# Reading an antibody interface with a death-on-curing toxin

An aspartate on a helix near the target's N-terminus sits between the antibody's heavy and light chains, surrounded by acidic and hydrophobic neighbors. The target is a type II toxin-antitoxin death-on-curing family toxin from Komagataeibacter, and the binder is an Fv.

Target sequence: MNEPEFLEVDAVLFLHDCALREYGGAQGIKSADLLHSALDRPLNRYHYADPVPVDLFDIAAAYAFGIAGNHPFNDANKRTGWACCVLFLKANGQNVAITAPDVVERMVALVERKIDETEFAIWLRKHQLP

Starting design: VH: EVQLVQSGAEVKKPGSSVKVSCKASGGTFRLSVISWVRQAPGQGLEWMGGIARLFDLTNYAQKFQGRVTITADESTSTAYMELSSLRSEDTAVYYCARSSVANIFPIDSWGQGTLVTVSS VL: NFMLTQPHSVSESPGKTVTISCTRSSGNSLISLIYWYQQRPGSAPTTVIYREGRRHSGVPDRFSGSIDSSSNSASLTISGLKTEDEADYYCQSFDASPFSMVFGGGTKLTVL

Modelled complex:
Amino acid sequence: MNEPEFLEVDAVLFLHDCALREYGGAQGIKSADLLHSALDRPLNRYHYADPVPVDLFDIAAAYAFGIAGNHPFNDANKRTGWACCVLFLKANGQNVAITAPDVVERMVALVERKIDETEFAIWLRKHQLP
Amino acid sequence: EVQLVQSGAEVKKPGSSVKVSCKASGGTFRLSVISWVRQAPGQGLEWMGGIARLFDLTNYAQKFQGRVTITADESTSTAYMELSSLRSEDTAVYYCARSSVANIFPIDSWGQGTLVTVSS
Amino acid sequence: NFMLTQPHSVSESPGKTVTISCTRSSGNSLISLIYWYQQRPGSAPTTVIYREGRRHSGVPDRFSGSIDSSSNSASLTISGLKTEDEADYYCQSFDASPFSMVFGGGTKLTVL
């Protein structure tokens, strides 16, 4: 695949601010190191894909899991992880259509490791718009 | 590369309003954050607010809350900044600035600026 | 809720090196989100340095940026100073929650 446009940290912080404005919660970054690590995950999925190919949905799932799982913020980690996942897809020409209850259920399952990133990516692919 | 072209200079009386336009070309407008920054004569840069249509978000600097309205028309790829209840200290060059939603910053394109003069 | 403090002016001779400081008064432990803009008289600002000292496209390699997180500050360094570098320089950052954009007061660089 061609190199995708990755999200930079300031876009992630912007999405976190949006999530707090919409849903409330405590402001602030809990750990800058965990945030950096979360943002490295999608880059690593792309750069270390050589024996097994990856697509945009695999990389998007890495945003969702990395942010929601590493918990770099005081609040809104799952919502921010999902928003980054969706923004990455949109910035690279892909869209998904999923209801809010389904998103919440899947993000909880992902963070609780009831599903893995690969299963999350498959689910994203099933909901892509033309 | 995104290019931003702003509306022309205006002279306004105190108490009136001004609406400055900013037309974007060379990119996907929906994937842009448009910020408005002003500069009074001999002074520094001052952020007024911005709009990101993808997020249905418009945010204003507290100093301008209640006086500024920022809007965007996706069909014409044009953002607008309207400042009401003008005072002489609102005399400034008003810039629009664009960044990608994937980056937010740095600003990757600036408009040419619009001089607004407020005089009696 | 923070301020960015820059020296009002700096000057140096052609061929020498100048450093412009930018100090954040307070804030969260955000990753080094300091950006630098150049503004020549009568012109719109242009981006020169962004996040972690990265140069914007087309900026000469004699421009560099650095962050000192222990002093909560950033620096713009211009080596091999040229008369065309005479301009106003602004640092910029933002607060994450609530989102707000903050500019430093600007530094006038004079090349003597």

All structures and binding changes here are computed predictions, not experimental observations. H: and L: mark the binder's heavy and light chains, and target residues have no prefix. Numbering is sequential along each chain. Each candidate is built on the incumbent, the best design so far.

## 1. H:L57->N and L:R51->E

The H:L57->N, L:R51->E variant is predicted to lose much of its affinity. In the incumbent, H:L57 rests against F14, and L:R51 forms salt bridges with E8 and D10. The candidate cannot be placed reliably, so its contacts are unknown. A glutamate facing those acids would plausibly be repelled, though the lost leucine may also matter.

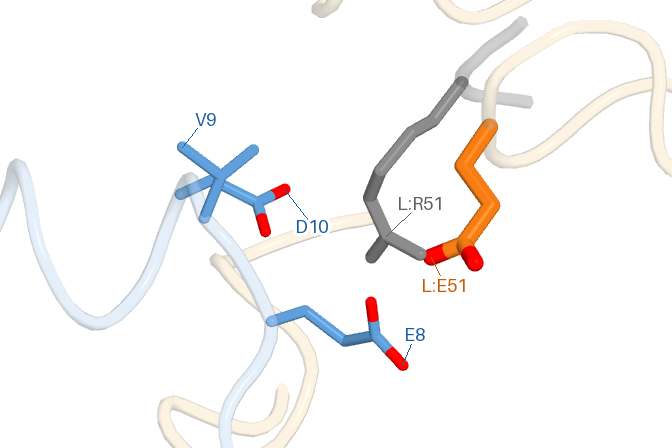
L:R51->E laid onto the earlier pose near E8, V9 and D10, with the old side chain gray, the new one orange and target residues blue. Here and below, any dashes link polar atoms that lie close in one sampled model; the description keeps to bonds found in a majority of the models.

## 2. H:N103->Y and H:F105->H

Relative to the incumbent, H:N103->Y with H:F105->H weakens the modelled association. The tyrosine still touches E8, while the histidine keeps the backbone hydrogen bond to D10 and adds side-chain bonding. However, the salt bridges from L:R51 to D10 and L:R54 to E8 disappear, and H:F55 leaves F14. These losses may outweigh the local gain.

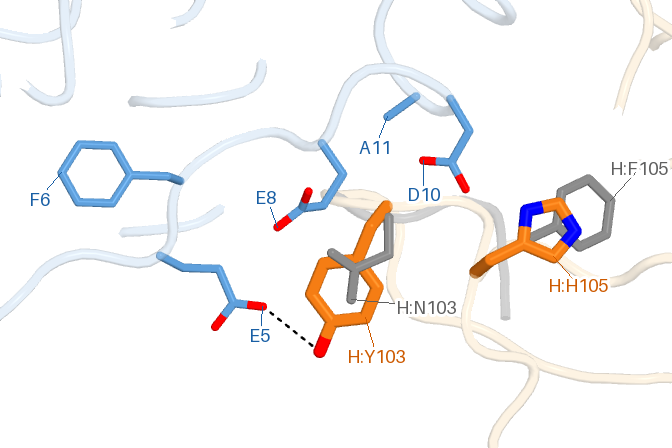
H:N103->Y and H:F105->H beside E8, D10 and A11.

## 3. L:L30->I

When L:L30->I is introduced, the predicted complex is tighter. This CDR-L1 residue keeps I29 and trades L13 for A32. Elsewhere, L:L33 meets V9, and the H:I104 backbone hydrogen-bonds to D10. Moving the branch closer to the backbone preserves hydrophobicity and may seat the loops better. This candidate becomes the incumbent.

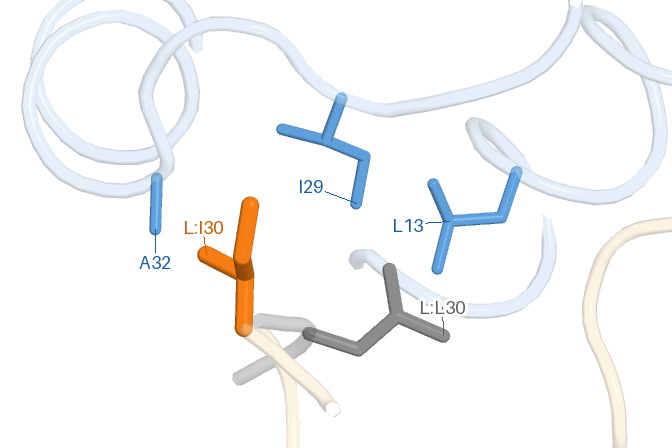
L:L30->I with L13, I29 and A32.

## 4. H:L57->M and H:A102->K

With H:L57->M and H:A102->K installed, the design is expected to be an inferior binder. The methionine leaves F14 for C18 and R21. The lysine forms a salt bridge with E5, but H:S100 loses its hydrogen bond to that residue, and the recent H:I104 and L:L33 gains vanish. Complementary charge apparently cannot repay these losses.

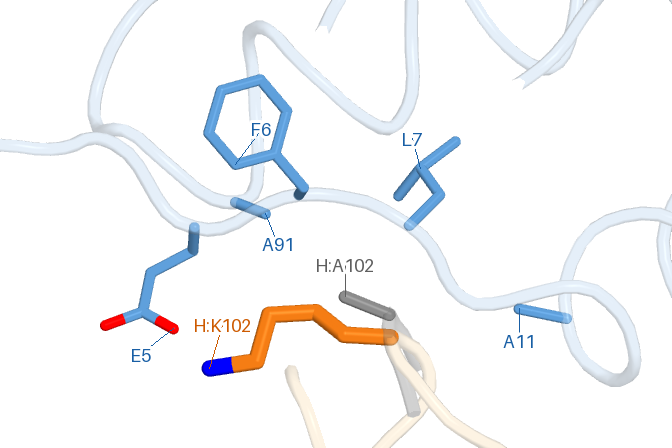
H:A102->K near E5, F6 and L7.

## 5. H:A102->T and L:A96->V

Applied to the incumbent, H:A102->T with L:A96->V is predicted to favor binding. In CDR-H3, the threonine leans on L7 instead of E5 and preserves the backbone pairing with E8. In CDR-L3, the valine settles against L13, which alanine only grazes. Modest extra bulk may improve the fit, although H:L54 leaves K90 and H:S100 releases E5. Neither mutation can be credited alone, and both carry forward.

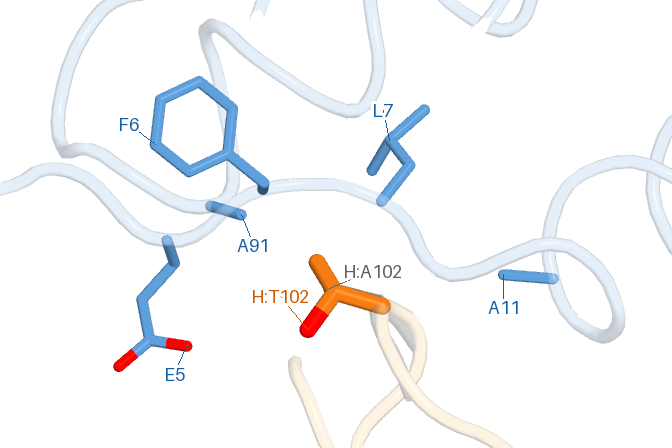
H:A102->T near E5, L7 and A11.

## 6. H:T102->Y and H:N103->F

The H:T102->Y, H:N103->F variant shows sharply reduced computed binding. The phenylalanine stays against E8, but the tyrosine reaches to L87 and A91, giving up L7 and the backbone pairing with E8. The H:I104 backbone bond to D10 also goes. The rings probably pull CDR-H3 out of register.

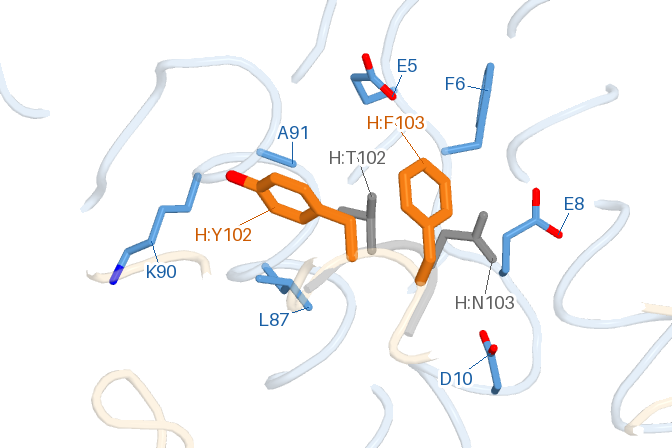
H:T102->Y and H:N103->F with E8, D10, L87 and A91.

## 7. H:A52->V

The H:A52->V variant loses predicted affinity. This CDR-H2 alanine has no persistent target contact, whereas valine reaches F14. Meanwhile H:F55 and H:L57 both lose F14, and new contacts with C18, R21 and K90 apparently fail to compensate. The valine seems to displace better-placed neighbors.

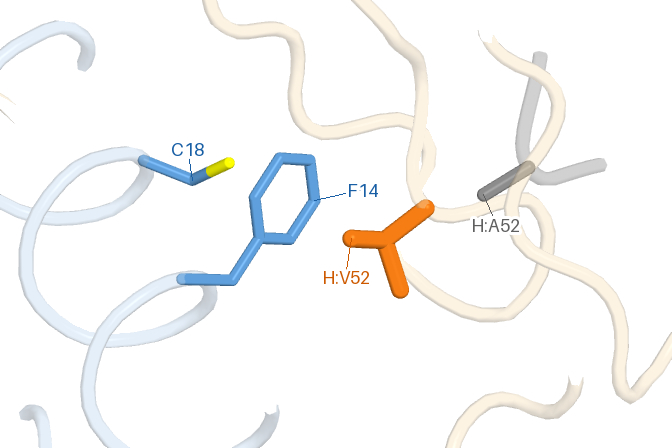
H:A52->V beside F14 and C18.

## 8. H:F55->V and H:N103->Y

Compared with the incumbent, H:F55->V with H:N103->Y weakens the predicted association. The phenylalanine spans F14, L15 and L87, while the shorter valine reaches only F14. The tyrosine retains E8, but the H:I104 and H:F105 backbones let go of D10. Every candidate so far with an aromatic replacing H:N103 fares worse, though always alongside another mutation.

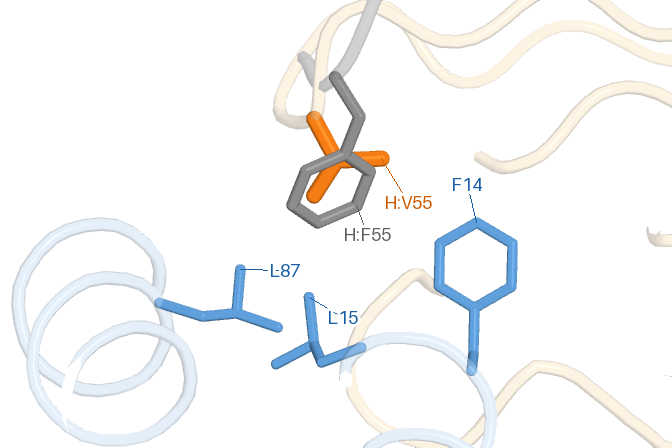
H:F55->V with F14, L15 and L87.

## 9. L:I31->P and L:F94->M

When L:I31->P and L:F94->M are introduced, the modelled complex is weaker. The methionine preserves contact with D10 and L13, but the proline gives up I29. L:I30 also loses A32, and the CDR-H3 backbone bonds to D10 break. Proline may distort CDR-L1, or flexible methionine may support the interface less well than a ring.

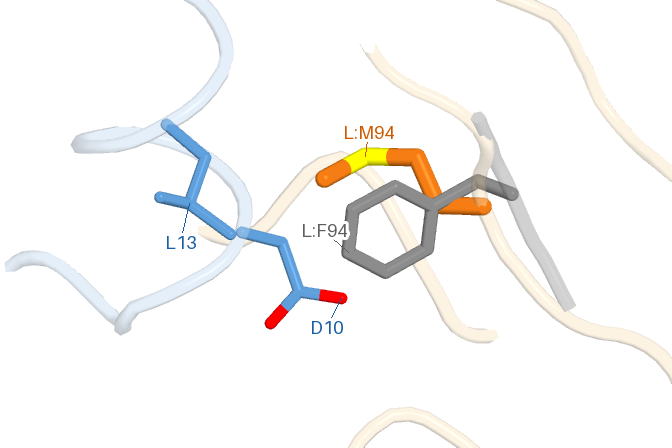
L:F94->M beside D10 and L13.

## 10. H:P106->A and L:P98->H

With H:P106->A and L:P98->H installed, the design is predicted to be a superior binder. Neither proline engages the target much, and their replacements only brush D10 and R21, respectively. The clearer gains lie elsewhere: L:L33 meets D10, and the L:S97 backbone hydrogen-bonds to R21. Removing proline's constraint may let either loop settle. Both mutations join the incumbent.

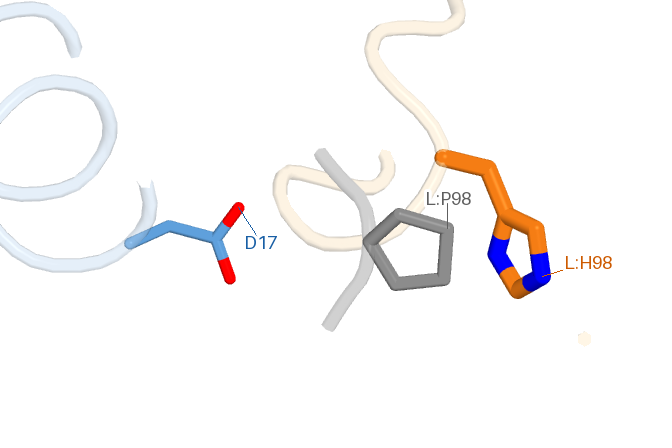
L:P98->H near D17.

## 11. H:T102->A

Applied to the incumbent, H:T102->A is roughly neutral for predicted binding. The threonine now hydrogen-bonds to E5, which the alanine side chain cannot do. Alanine nevertheless keeps the packing against E5 and L7 and the backbone pairing with E8, suggesting that the hydroxyl is dispensable. The incumbent keeps threonine.

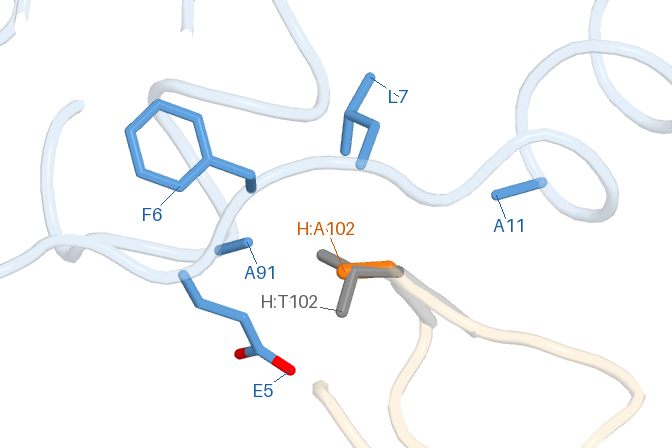
H:T102->A near E5, F6 and L7.

## 12. H:I104->R and L:S97->F

The H:I104->R, L:S97->F variant shows greatly reduced modelled binding. The arginine keeps F14 and the backbone bond to D10 but no longer nestles against that aspartate. The phenylalanine loses serine's backbone bond to R21. The whole binder shifts, separating H:V101 from L87 and L:I31 from I29 and A32. Excess bulk at either position could be responsible.

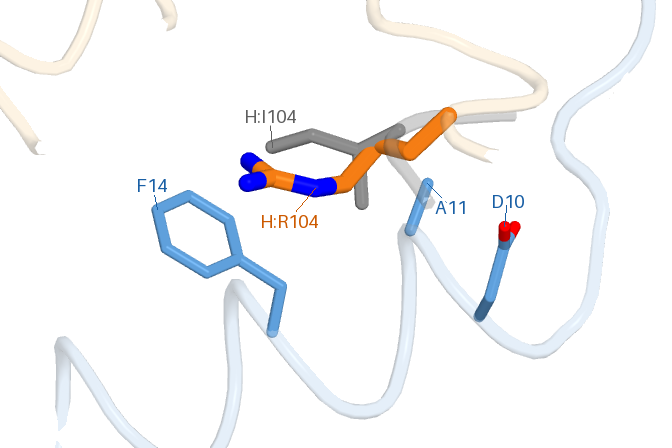
H:I104->R with D10, A11 and F14.

## 13. H:T102->A and L:I31->V

The H:T102->A, L:I31->V variant roughly keeps its predicted affinity. Alanine again sheds only the E5 hydrogen bond, but valine loses isoleucine's hold on V9, I29, A32 and L35. The contacts do not explain why this costs so little. The incumbent stays.

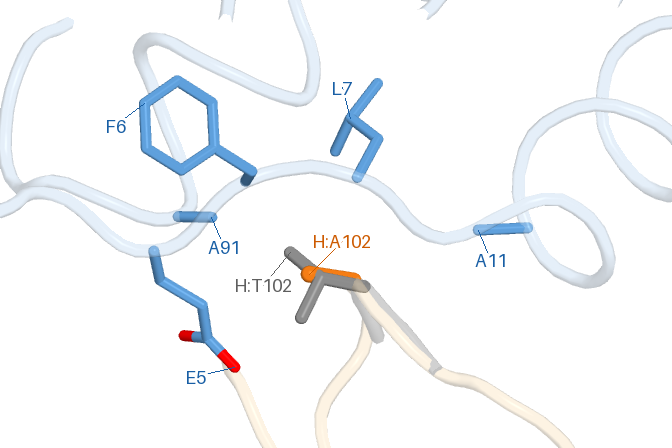
H:T102->A with E5, L7 and A11.

## 14. H:T102->A and L:E52->G

Relative to the incumbent, H:T102->A with L:E52->G leaves the computed association about the same. Alanine behaves as before, and neither glutamate nor glycine at this CDR-L2 position steadily touches the target, which may explain the tolerance. L:I31 slips off L35 at no evident cost. Neither mutation is kept.

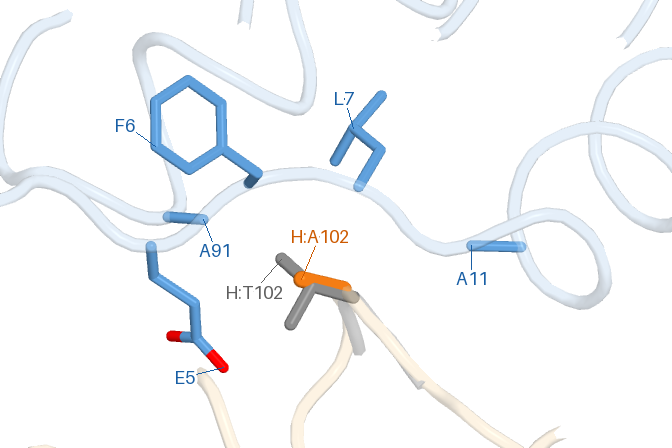
H:T102->A beside E5, L7 and A91.

## 15. H:T102->A and L:V96->A

When H:T102->A and L:V96->A are introduced, the predicted complex is essentially no different. The E5 hydrogen bond goes again, and L:A96 retains L13 while losing D17. This reverses both mutations of candidate 5, so their earlier benefit seems to depend on the surrounding sequence. The incumbent is unchanged.

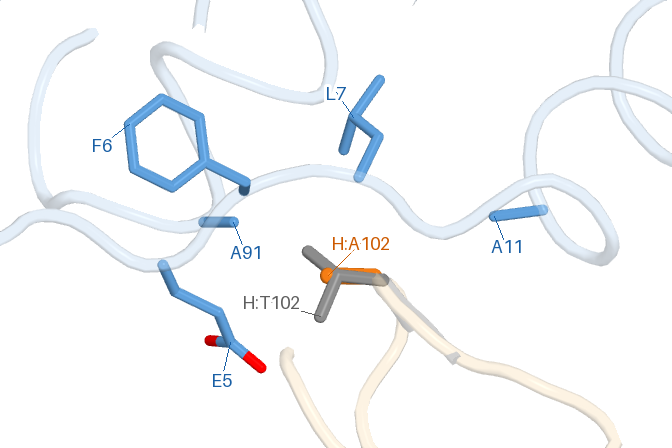
H:T102->A among E5, F6, L7 and A91.

## The final design and what the target wants

Candidate 10 is the overall best, with far better predicted binding than the start. It carries L:L30->I, H:A102->T, L:A96->V, H:P106->A and L:P98->H.

Final design: VH: EVQLVQSGAEVKKPGSSVKVSCKASGGTFRLSVISWVRQAPGQGLEWMGGIARLFDLTNYAQKFQGRVTITADESTSTAYMELSSLRSEDTAVYYCARSSVTNIFAIDSWGQGTLVTVSS VL: NFMLTQPHSVSESPGKTVTISCTRSSGNSIISLIYWYQQRPGSAPTTVIYREGRRHSGVPDRFSGSIDSSSNSASLTISGLKTEDEADYYCQSFDVSHFSMVFGGGTKLTVL

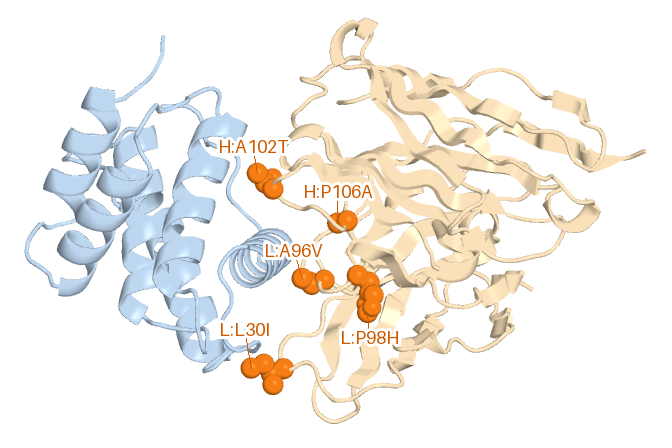
The final complex, with the target pale blue, the binder pale orange and side chains that differ from the start as orange spheres.

The predictions favor a CDR-H3 whose backbone bonds to E8 through H:T102 and to D10 through H:I104 and H:F105. A small residue, threonine or alanine, suits H:102. The target's acids also pair with the hydrogen-bonding L:Y35 and the positive L:R51.

Around this polar center, they favor well-fitted hydrophobic side chains: aromatic H:F55 and L:F99 with aliphatic H:L57 and H:I104 around F14, H:V101 against L87, and L:I30 against I29 and A32. Position H:52 does better as alanine than valine, and replacing the prolines at H:106 and L:98 together appears helpful.

With the caution that these changes come only in pairs, the predictions argue against an acid at L:51, large residues at H:102 or H:103, arginine at H:104, a ring at L:97, proline at L:31, and shrinking H:F55. A new contact seems to help little when it disturbs the backbone bonds or the packing around F14.